# Antibody Fv variants against a RidA family protein

Target, a RidA family protein from Pseudomonadota: MSITRYESSAVYSKVTEANGMVFTAGVIPTDLARDVTGQTSEVLAEIDRLLALAGTDKSKVVQATVWLNDIRHRDGMNTAWSAWLGGKDAPARACVEAKLIDPRMLVEISVVAVK

Starting Fv, numbered sequentially along each chain: VH: EVQLVESGGGLVQPGGSLRLSCAASGFTISDFYMNWVRQAPGKGLEWVGEIKNEDLDFTTHYAESVKGRFTISRDDSKNSLYLQMNSLKTEDTAVYYCARLLYLFEFSRDEEYYKAPWGQGTTVTVSS VL: DIVMTQTPLSLSVTPGQPASISCKSSQSLQKGKGPILLNWVLQKPGQSPQRLIYEASNRASGVPDRFSGSGSGTDFTLKISRVEAEDVGVYYCMQELSRPTFGQGTKLEIK

Structure prediction before any mutation:
């Protein structure tokens, strides 16, 4: 078994791949002035980029975890999420509340995909 | 003891360039966003810009008054922050502080983490 | 950018008397269940700035308990219950919800 790692630092990789499975790190927004819909759109665009590095795409996502700084932001997150999916290929998704590393971050998302 | 020490200030003519440095000790800047704040003689504090940490891809943001002329960089291996100032104007005359403002990561619940240190400042004078 | 407006801009206080400084922001300084990202900063004469209050109401380490912050939404207050000679300087409110911005400053002097 081999593990391929993409965009690694000393403490984590943005993407890992093993056995035809692709795992992203928790993806966070960088434009923290936007509302939860805007931050989610940025995060999902970055997920698209990361999946493409490993030769897969959002239609192959099997699992997603969504962390919100406030669960009441779920509807705003879902607005961007639904636009991203385009009505198809919904993954198994958990959506929970958590304290994120920056008090201005409203959302963090990690996905697992197949190739 | 957490410290920030600025250096590199001096007298420069309008249109000139200057590079400021900020050395941190007592903490590791890699966990933090780092900021430059300035104060013109007899005036209040004005935020100049911020550089995020690696988690946010070292993204920079600048006050409109300096955008396009100033560049913030960091070298986490040297625990240092930099401000490159180009096309200087007399309005840029100020004491420049480096500062750790908001913390995020490993120490979010530690009271000492919200005690953001400011440096002693370094003076930049832009004058003919 | 979020505009921070302080009142008064100058304050002259007899030692031992209270002081109160108001700060208003152009928008809420809180996102979701996050903390209120409002700080109070003091610059004593000839010194660098130092943080007094973070998250609207929490005193930084080493700050005397005569300093207190309060407020929510867009309206914030710093109070000094009994002003001492060492409290002279310029007080700034500052927000960190977005690109940090400062109020104009309030100069505190002793009568």
């Amino acid at each position: 078994m081999s593990i391929t790692r993409y965009e690694s630092s000393a403490v984590y990789s943005k993407v890992t791949e093993a056995n035809g499975m692709v795992f992203t790190a928790g993806v966070i927004p960088t434009d923290l002035a936007r509302d939860v819909t805007g931050q989610t759109s940025e995060v999902l665009a970055e997920i698209d980029r990361l999946l493409a590095l490993a030769g897969t795409d959002k239609s192959k996502v099997v699992q997603a975890t969504v962390w919100l700084n406030d669960i009441r932001h779920r509807d705003g997150m879902n607005t961007a999420w639904s636009a991203w999916l385009g009505g198809k290929d919904a993954p198994a998704r958990a959506c929970v509340e958590a304290k994120l590393i920056d008090p201005r971050m409203l959302v963090e998302i990690s996905v697992v995909a197949v190739k | 003891e957490v410290q920030l020490v600025e250096s590199g200030g001096g007298l420069v003519q309008p249109g000139g360039s200057l590079r400021l440095s900020c050395a941190a000790s007592g903490f590791t800047i890699s966990d933090f966003y780092m900021n430059w704040v300035r104060q013109a003689p007899g005036k209040g504090l004005e935020w100049v810009g911020e550089i995020k940490n690696e988690d946010l891809d070292f993204t920079t943001h600048y006050a409109e008054s300096v955008k396009g002329r100033f560049t913030i960089s960091r070298d986490d291996s040297k625990n240092s922050l930099y401000l490159q100032m180009n096309s200087l104007k007399t309005e840029d005359t100020a004491v420049y502080y480096c500062a750790r403002l908001l913390y995020l990561f490993e120490f979010s619940r530690d009271e000492e983490y919200y005690k953001a240190p400011w440096g002693q400042g370094t003076t930049v004078t832009v004058s003919s | 950018d979020i505009v921070m407006t302080q009142t008064p801009l100058s304050l002259s206080v007899t030692p031992g008397q209270p002081a109160s400084i108001s700060c208003k922001s152009s928008q809420s300084l809180q996102k979701g269940k996050g903390p209120i990202l409002l700080n109070w900063v003091l610059q004593k004469p000839g010194q660098s700035p130092q943080r007094l209050i973070y998250e609207a109401s929490n005193r930084a380490s080493g700050v005397p308990d005569r300093f207190s912050g309060s407020g929510s939404g867009t309206d914030f207050t710093l109070k000094i219950s009994r002003v001492e000679a060492e409290d002279v300087g310029v007080y700034y409110c500052m927000q960190e919800l977005s690109r940090p911005t400062f109020g104009q400053g309030t100069k505190l002097e002793i009568k």

All structures and binding effects described here come from computation, and none has been measured.

## Round 1: heavy D55L

Predicted binding is unchanged by heavy D55L in CDR-H2, so the starting design remains the template, the best design so far. Heavy Asp55 rests against target Ile101, and leucine also reaches target Ile28. A nonpolar side chain looks suited to these two isoleucines, but the extra contact brings no clear benefit.

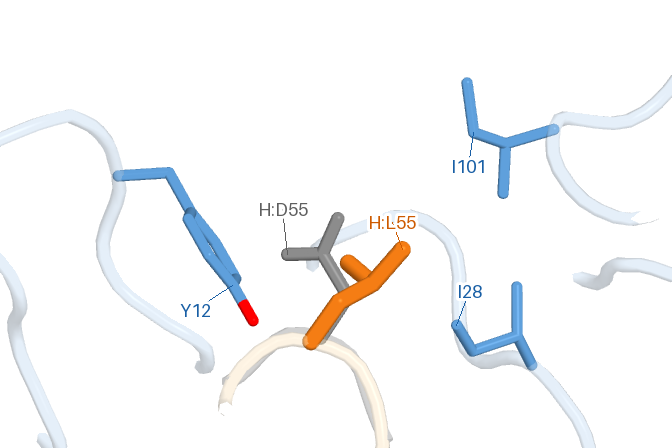
Heavy D55L with target Tyr12, Ile28 and Ile101, showing the old side chain in gray, the new one in orange and target residues in blue. The close-ups each come from a single predicted structure, whose polar contacts are dashed; only those that persist from model to model count as bonds in the text.

## Round 2: light A60D

Light A60D, in CDR-L2, leaves predicted affinity about the same and is not kept. Neither alanine nor aspartate makes lasting contact with the target, so the added charge probably lies too far away to matter.

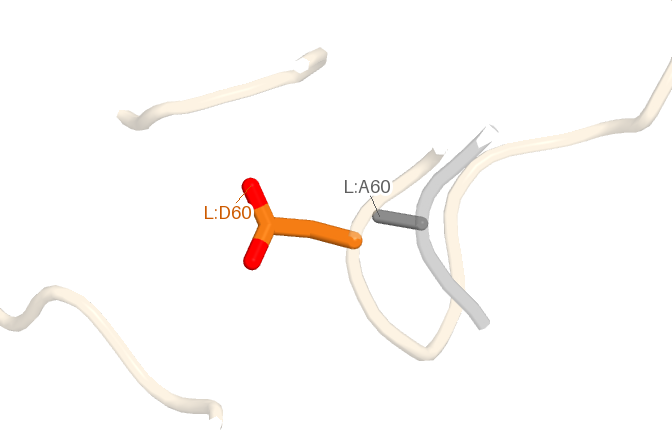
Light A60D, with no target residue near enough to be drawn.

## Round 3: heavy D57N

With heavy D57N in CDR-H2, predicted binding holds level, and the template stands. Heavy Asp57 forms a salt bridge with Lys14 on a target strand, whereas the neutral asparagine only grazes target Lys14 and Thr30. The ion pair seems to contribute little, perhaps because its attraction is offset by the cost of shedding water.

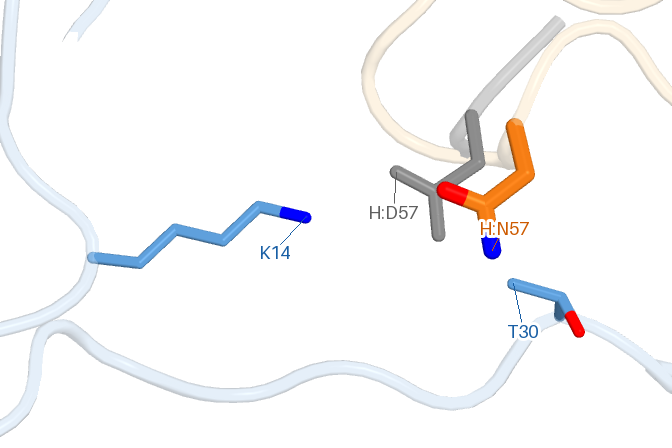
Heavy D57N beside target Lys14 and Thr30.

## Round 4: light P100Y

Predicted binding is improved by light P100Y in CDR-L3, and this variant becomes the template. The proline has no stable contact with the target, while tyrosine hydrogen-bonds to Arg104 in a target loop.

Other contacts shift too. Light Arg99 gains a salt bridge with target Asp31, heavy Thr59 meets target Thr30, and heavy Leu102 moves from target Pro103 to Arg104. The gain may come from the tyrosine's long reach and polar tip, from the loop resettling without its proline, or from both.

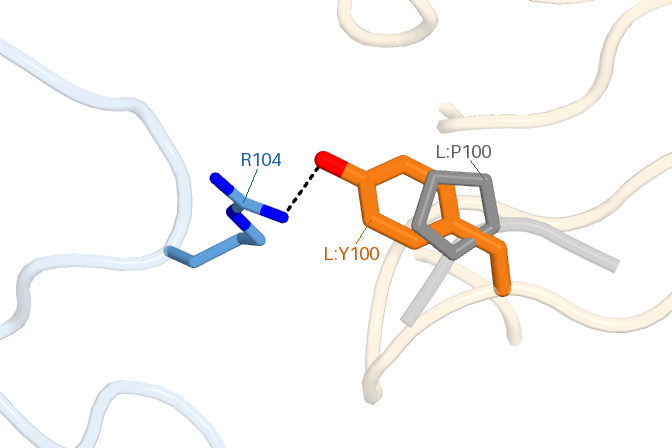
Light P100Y with target Arg104.

## Round 5: heavy T59F

Heavy T59F in CDR-H2 makes little difference to predicted affinity and is set aside. Phenylalanine keeps the threonine's contact with target Thr30 and extends to target Asp31, which loses its salt bridge with light Arg99. The new packing and the lost ion pair may cancel, or both may be minor.

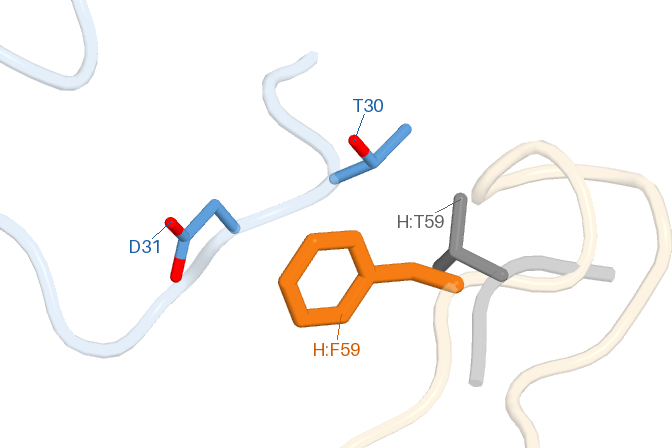
Heavy T59F next to target Thr30 and Asp31.

## Round 6: light L37K

Light L37K in CDR-L1 is predicted to weaken binding, so the template keeps its leucine. Light Leu37 lies against both Pro103 and Arg104 of the target, and lysine retains only the proline contact. The likely cost is lost nonpolar packing, together with a positive charge placed near the arginine.

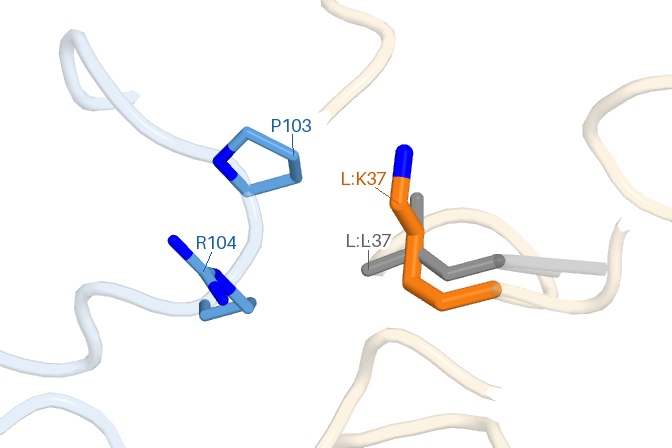
Light L37K with target Pro103 and Arg104.

## Round 7: light K33N

Predicted binding is unchanged with light K33N in CDR-L1, which is not carried forward. Light Lys33 lies along target Asp70 and Glu97 and forms a salt bridge with the latter. Asparagine preserves the packing and backbone hydrogen bond at target Asp70, and hydrogen-bonds to target Arg72 and Glu97. Neutral polar contacts appear able to stand in for the ion pair.

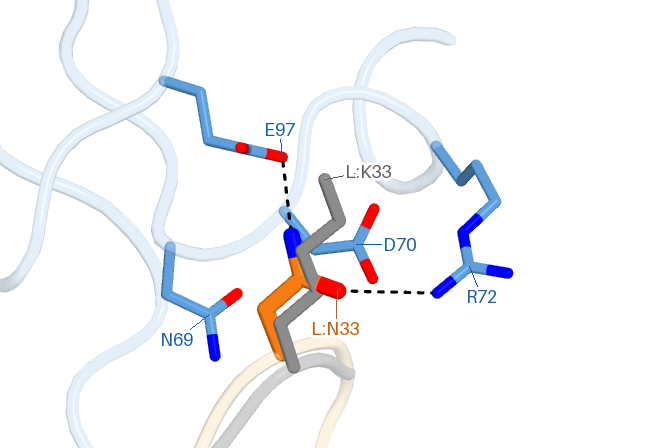
Light K33N among target Asn69, Asp70, Arg72 and Glu97.

## Round 8: light P35Y

Predicted affinity decreases with light P35Y in CDR-L1, and the mutation is dropped. Light Pro35 sits against target Pro103. Tyrosine keeps that contact and adds target Lys99, but the backbone hydrogen bond from light Lys31 to target Asn69 disappears. Proline's rigid ring may support a loop shape that is worth more than the added surface.

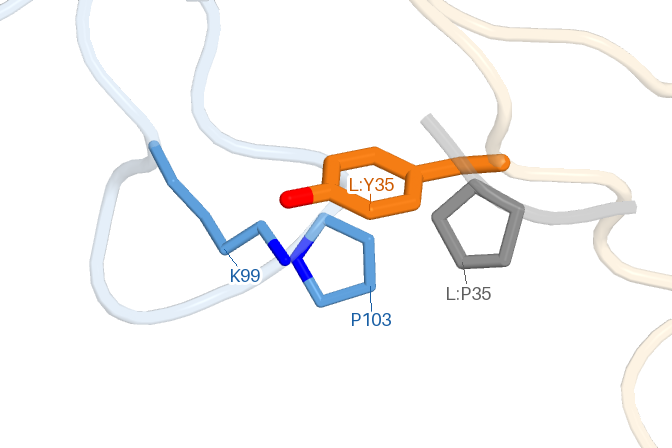
Light P35Y with target Lys99 and Pro103.

## Round 9: light K31R

Light K31R, also in CDR-L1, has no clear effect on predicted binding, and lysine stays. Light Lys31 hydrogen-bonds to the backbone of target Leu32, bonds through its own backbone to target Asn69, and leans on target Leu106. Arginine does all this and adds hydrogen bonds to the backbones of target Ala33 and Arg104. Any benefit may be offset by repulsion, since heavy Lys52 now lies close to target Arg104.

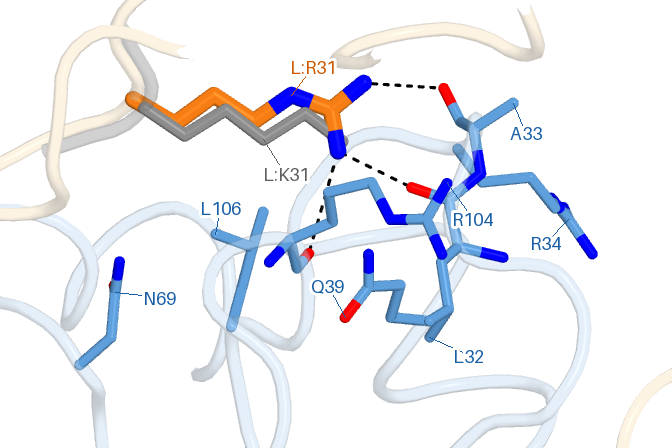
Light K31R with target Leu32, Ala33, Arg34, Gln39, Asn69, Arg104 and Leu106.

## Round 10: light G34A

After light G34A in CDR-L1, predicted affinity is much as before, so the template is retained. Glycine skims target Asn69, and alanine adds only a faint touch on target Pro103. Light Lys31 loses its hydrogen bonds to target Leu32 and Asn69 without an evident penalty.

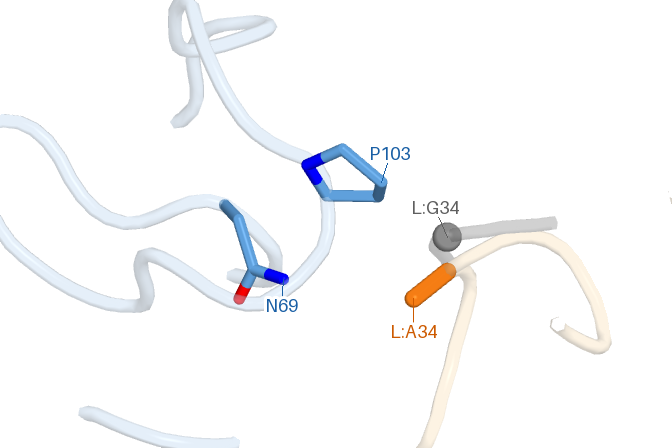
Light G34A near target Asn69 and Pro103.

## Round 11: light R99A

Light R99A in CDR-L3 leaves predicted binding unchanged and is not adopted. Alanine gives up the salt bridge with target Asp31, and both light Glu96 and light Tyr100 lose their hydrogen bonds to target Arg104. CDR-H3 may compensate: heavy Leu102 and Leu104 gain contact with target Pro103 and Asp102 respectively, and heavy Phe105 forms a main-chain hydrogen bond with target Ile101.

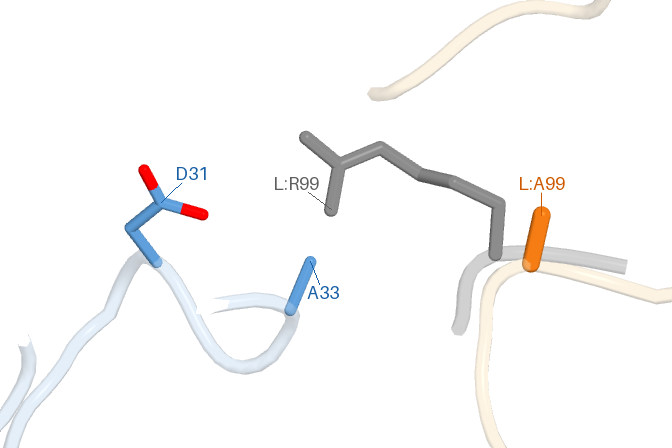
Light R99A with target Asp31 and Ala33.

## Round 12: heavy L102G

Predicted affinity increases greatly with heavy L102G in CDR-H3, which joins light P100Y in the template. Leucine presses against target Arg104, whereas glycine hardly reaches it.

The new contacts come from neighbors. Heavy Tyr103 settles onto target Pro103, while heavy Phe105 meets target Lys99 and pairs backbone to backbone with target Ile101. Removing the leucine's bulk, or adding glycine's backbone freedom, plausibly lets CDR-H3 lie closer along this target loop.

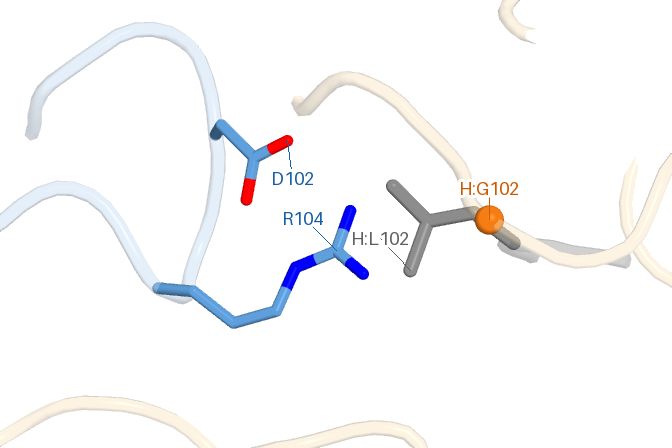
Heavy L102G beside target Asp102 and Arg104.

## Round 13: heavy S108E

Heavy S108E in CDR-H3 is predicted to leave binding about the same, and serine is retained. The serine has no persistent target contact, while the longer glutamate forms a salt bridge with target Lys99. As at heavy position 57, an ion pair appears to be worth little by itself.

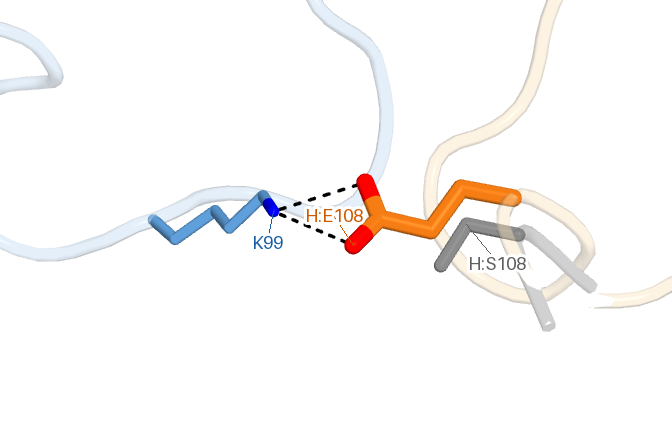
Heavy S108E with target Lys99.

## Round 14: heavy L104F

Predicted binding stays level with heavy L104F in CDR-H3, so the mutation is not kept. In this template the leucine only brushes target Ile101 and Asp102, and the larger ring finds no steady partner. Heavy Phe105 loses its main-chain bond to target Ile101 and its contact with target Asp102, which suggests that this bond alone does not explain the gain in round 12.

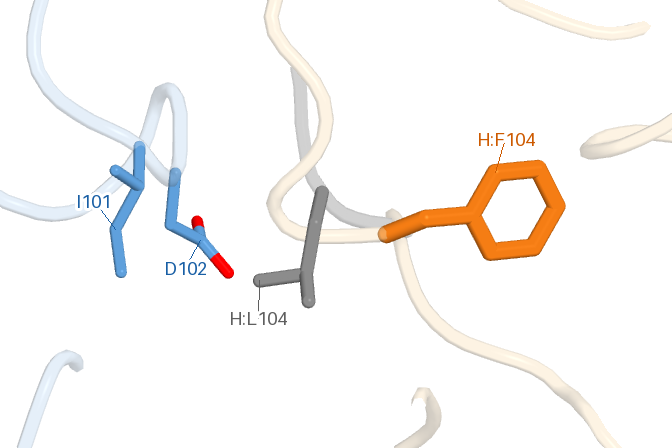
Heavy L104F near target Ile101 and Asp102.

## Round 15: heavy K52V

Predicted binding is sharply reduced by heavy K52V in CDR-H2, and the template keeps lysine. Heavy Lys52 makes only glancing contact with target Thr30 and Leu32, and valine makes none that lasts. Two other contacts disappear: heavy Thr59 with target Thr30, and heavy framework residue His61 with target Asp31.

The lysine's own contacts do not explain so large a loss. It may help position this side of the heavy chain in a way that short, branched valine cannot.

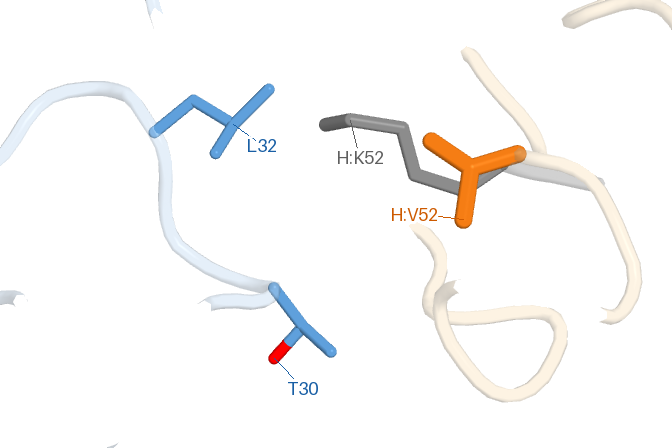
Heavy K52V with target Thr30 and Leu32.

## Round 16: light L97A

Light L97A in CDR-L3 is predicted to strengthen binding and enters the template. Leucine lightly touches target Leu32, Ala33 and Arg104, and alanine still grazes the first and last of these. Light Lys31 now packs against target Arg104 and light Arg99 against target Ala33, although hydrogen bonds from light Lys31 to target Arg34 and from light Lys33 to target Asp70 are lost. The smaller side chain probably gives its neighbors room to approach.

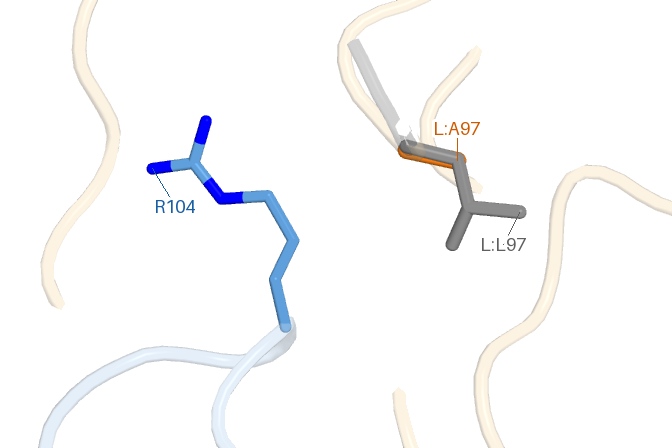
Light L97A beside target Arg104.

## Round 17: light K31F

With light K31F in CDR-L1, predicted affinity decreases steeply, and lysine is retained. Phenylalanine still lies against target Arg104 and Leu106, but the hydrogen bonds to target Leu32 and Asn69 are gone. Those bonds also vanish in round 10 at no clear cost, so their loss is unlikely to be the whole cause. A site lined with backbone carbonyls probably suits flexible, positively charged lysine or arginine much better than a rigid nonpolar ring.

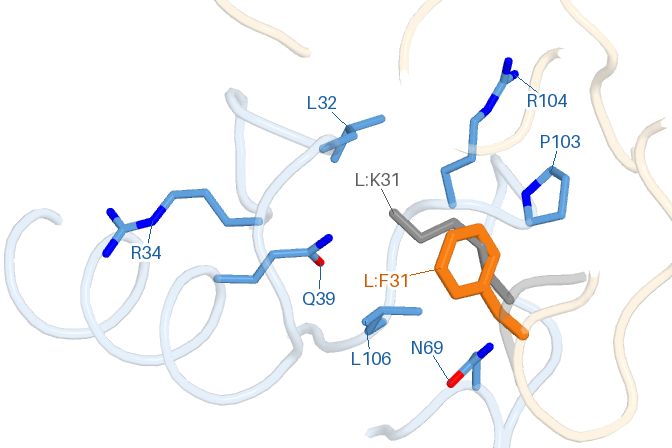
Light K31F with target Leu32, Arg34, Gln39, Asn69, Pro103, Arg104 and Leu106.

## Heavy L102G with light L97A/P100Y

The best design overall combines heavy L102G with light L97A/P100Y, and its predicted binding is greatly improved over the start. Its interface is modelled with confidence.

Final Fv: VH: EVQLVESGGGLVQPGGSLRLSCAASGFTISDFYMNWVRQAPGKGLEWVGEIKNEDLDFTTHYAESVKGRFTISRDDSKNSLYLQMNSLKTEDTAVYYCARLGYLFEFSRDEEYYKAPWGQGTTVTVSS VL: DIVMTQTPLSLSVTPGQPASISCKSSQSLQKGKGPILLNWVLQKPGQSPQRLIYEASNRASGVPDRFSGSGSGTDFTLKISRVEAEDVGVYYCMQEASRYTFGQGTKLEIK

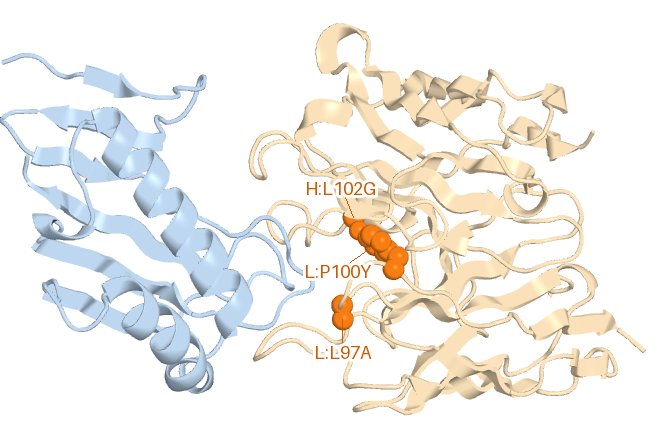
The whole final complex, with the target in pale blue, the binder in pale orange and the side chains that differ from the start as orange spheres.

## What this target wants from a binder

The predictions favor a close fit around the target loop from Lys99 to Arg104. Heavy Tyr103, Leu104 and Phe105 and light Pro35 and Leu37 cover it with aromatic and nonpolar side chains. Heavy Tyr33 hydrogen-bonds to target Asp102, while light Tyr100 and the backbone of light Glu96 bond to target Arg104. Small residues are favored at heavy 102 and light 97, apparently because they let neighbors pack.

Along target Thr30 to Ala33, the modelled interface uses heavy Leu56, Thr59 and His61 and light Arg99. The predictions here favor lysine at heavy 52, despite its slight direct contact, and lysine or arginine at light 31. Individual salt bridges at heavy 57, heavy 108, light 33 and light 99 can come or go with little predicted effect.

The predictions disfavor phenylalanine at light 31 and valine at heavy 52 most strongly, followed by lysine at light 37 and tyrosine at light 35. Extra nonpolar contact at heavy 55 or 59 brings no predicted gain.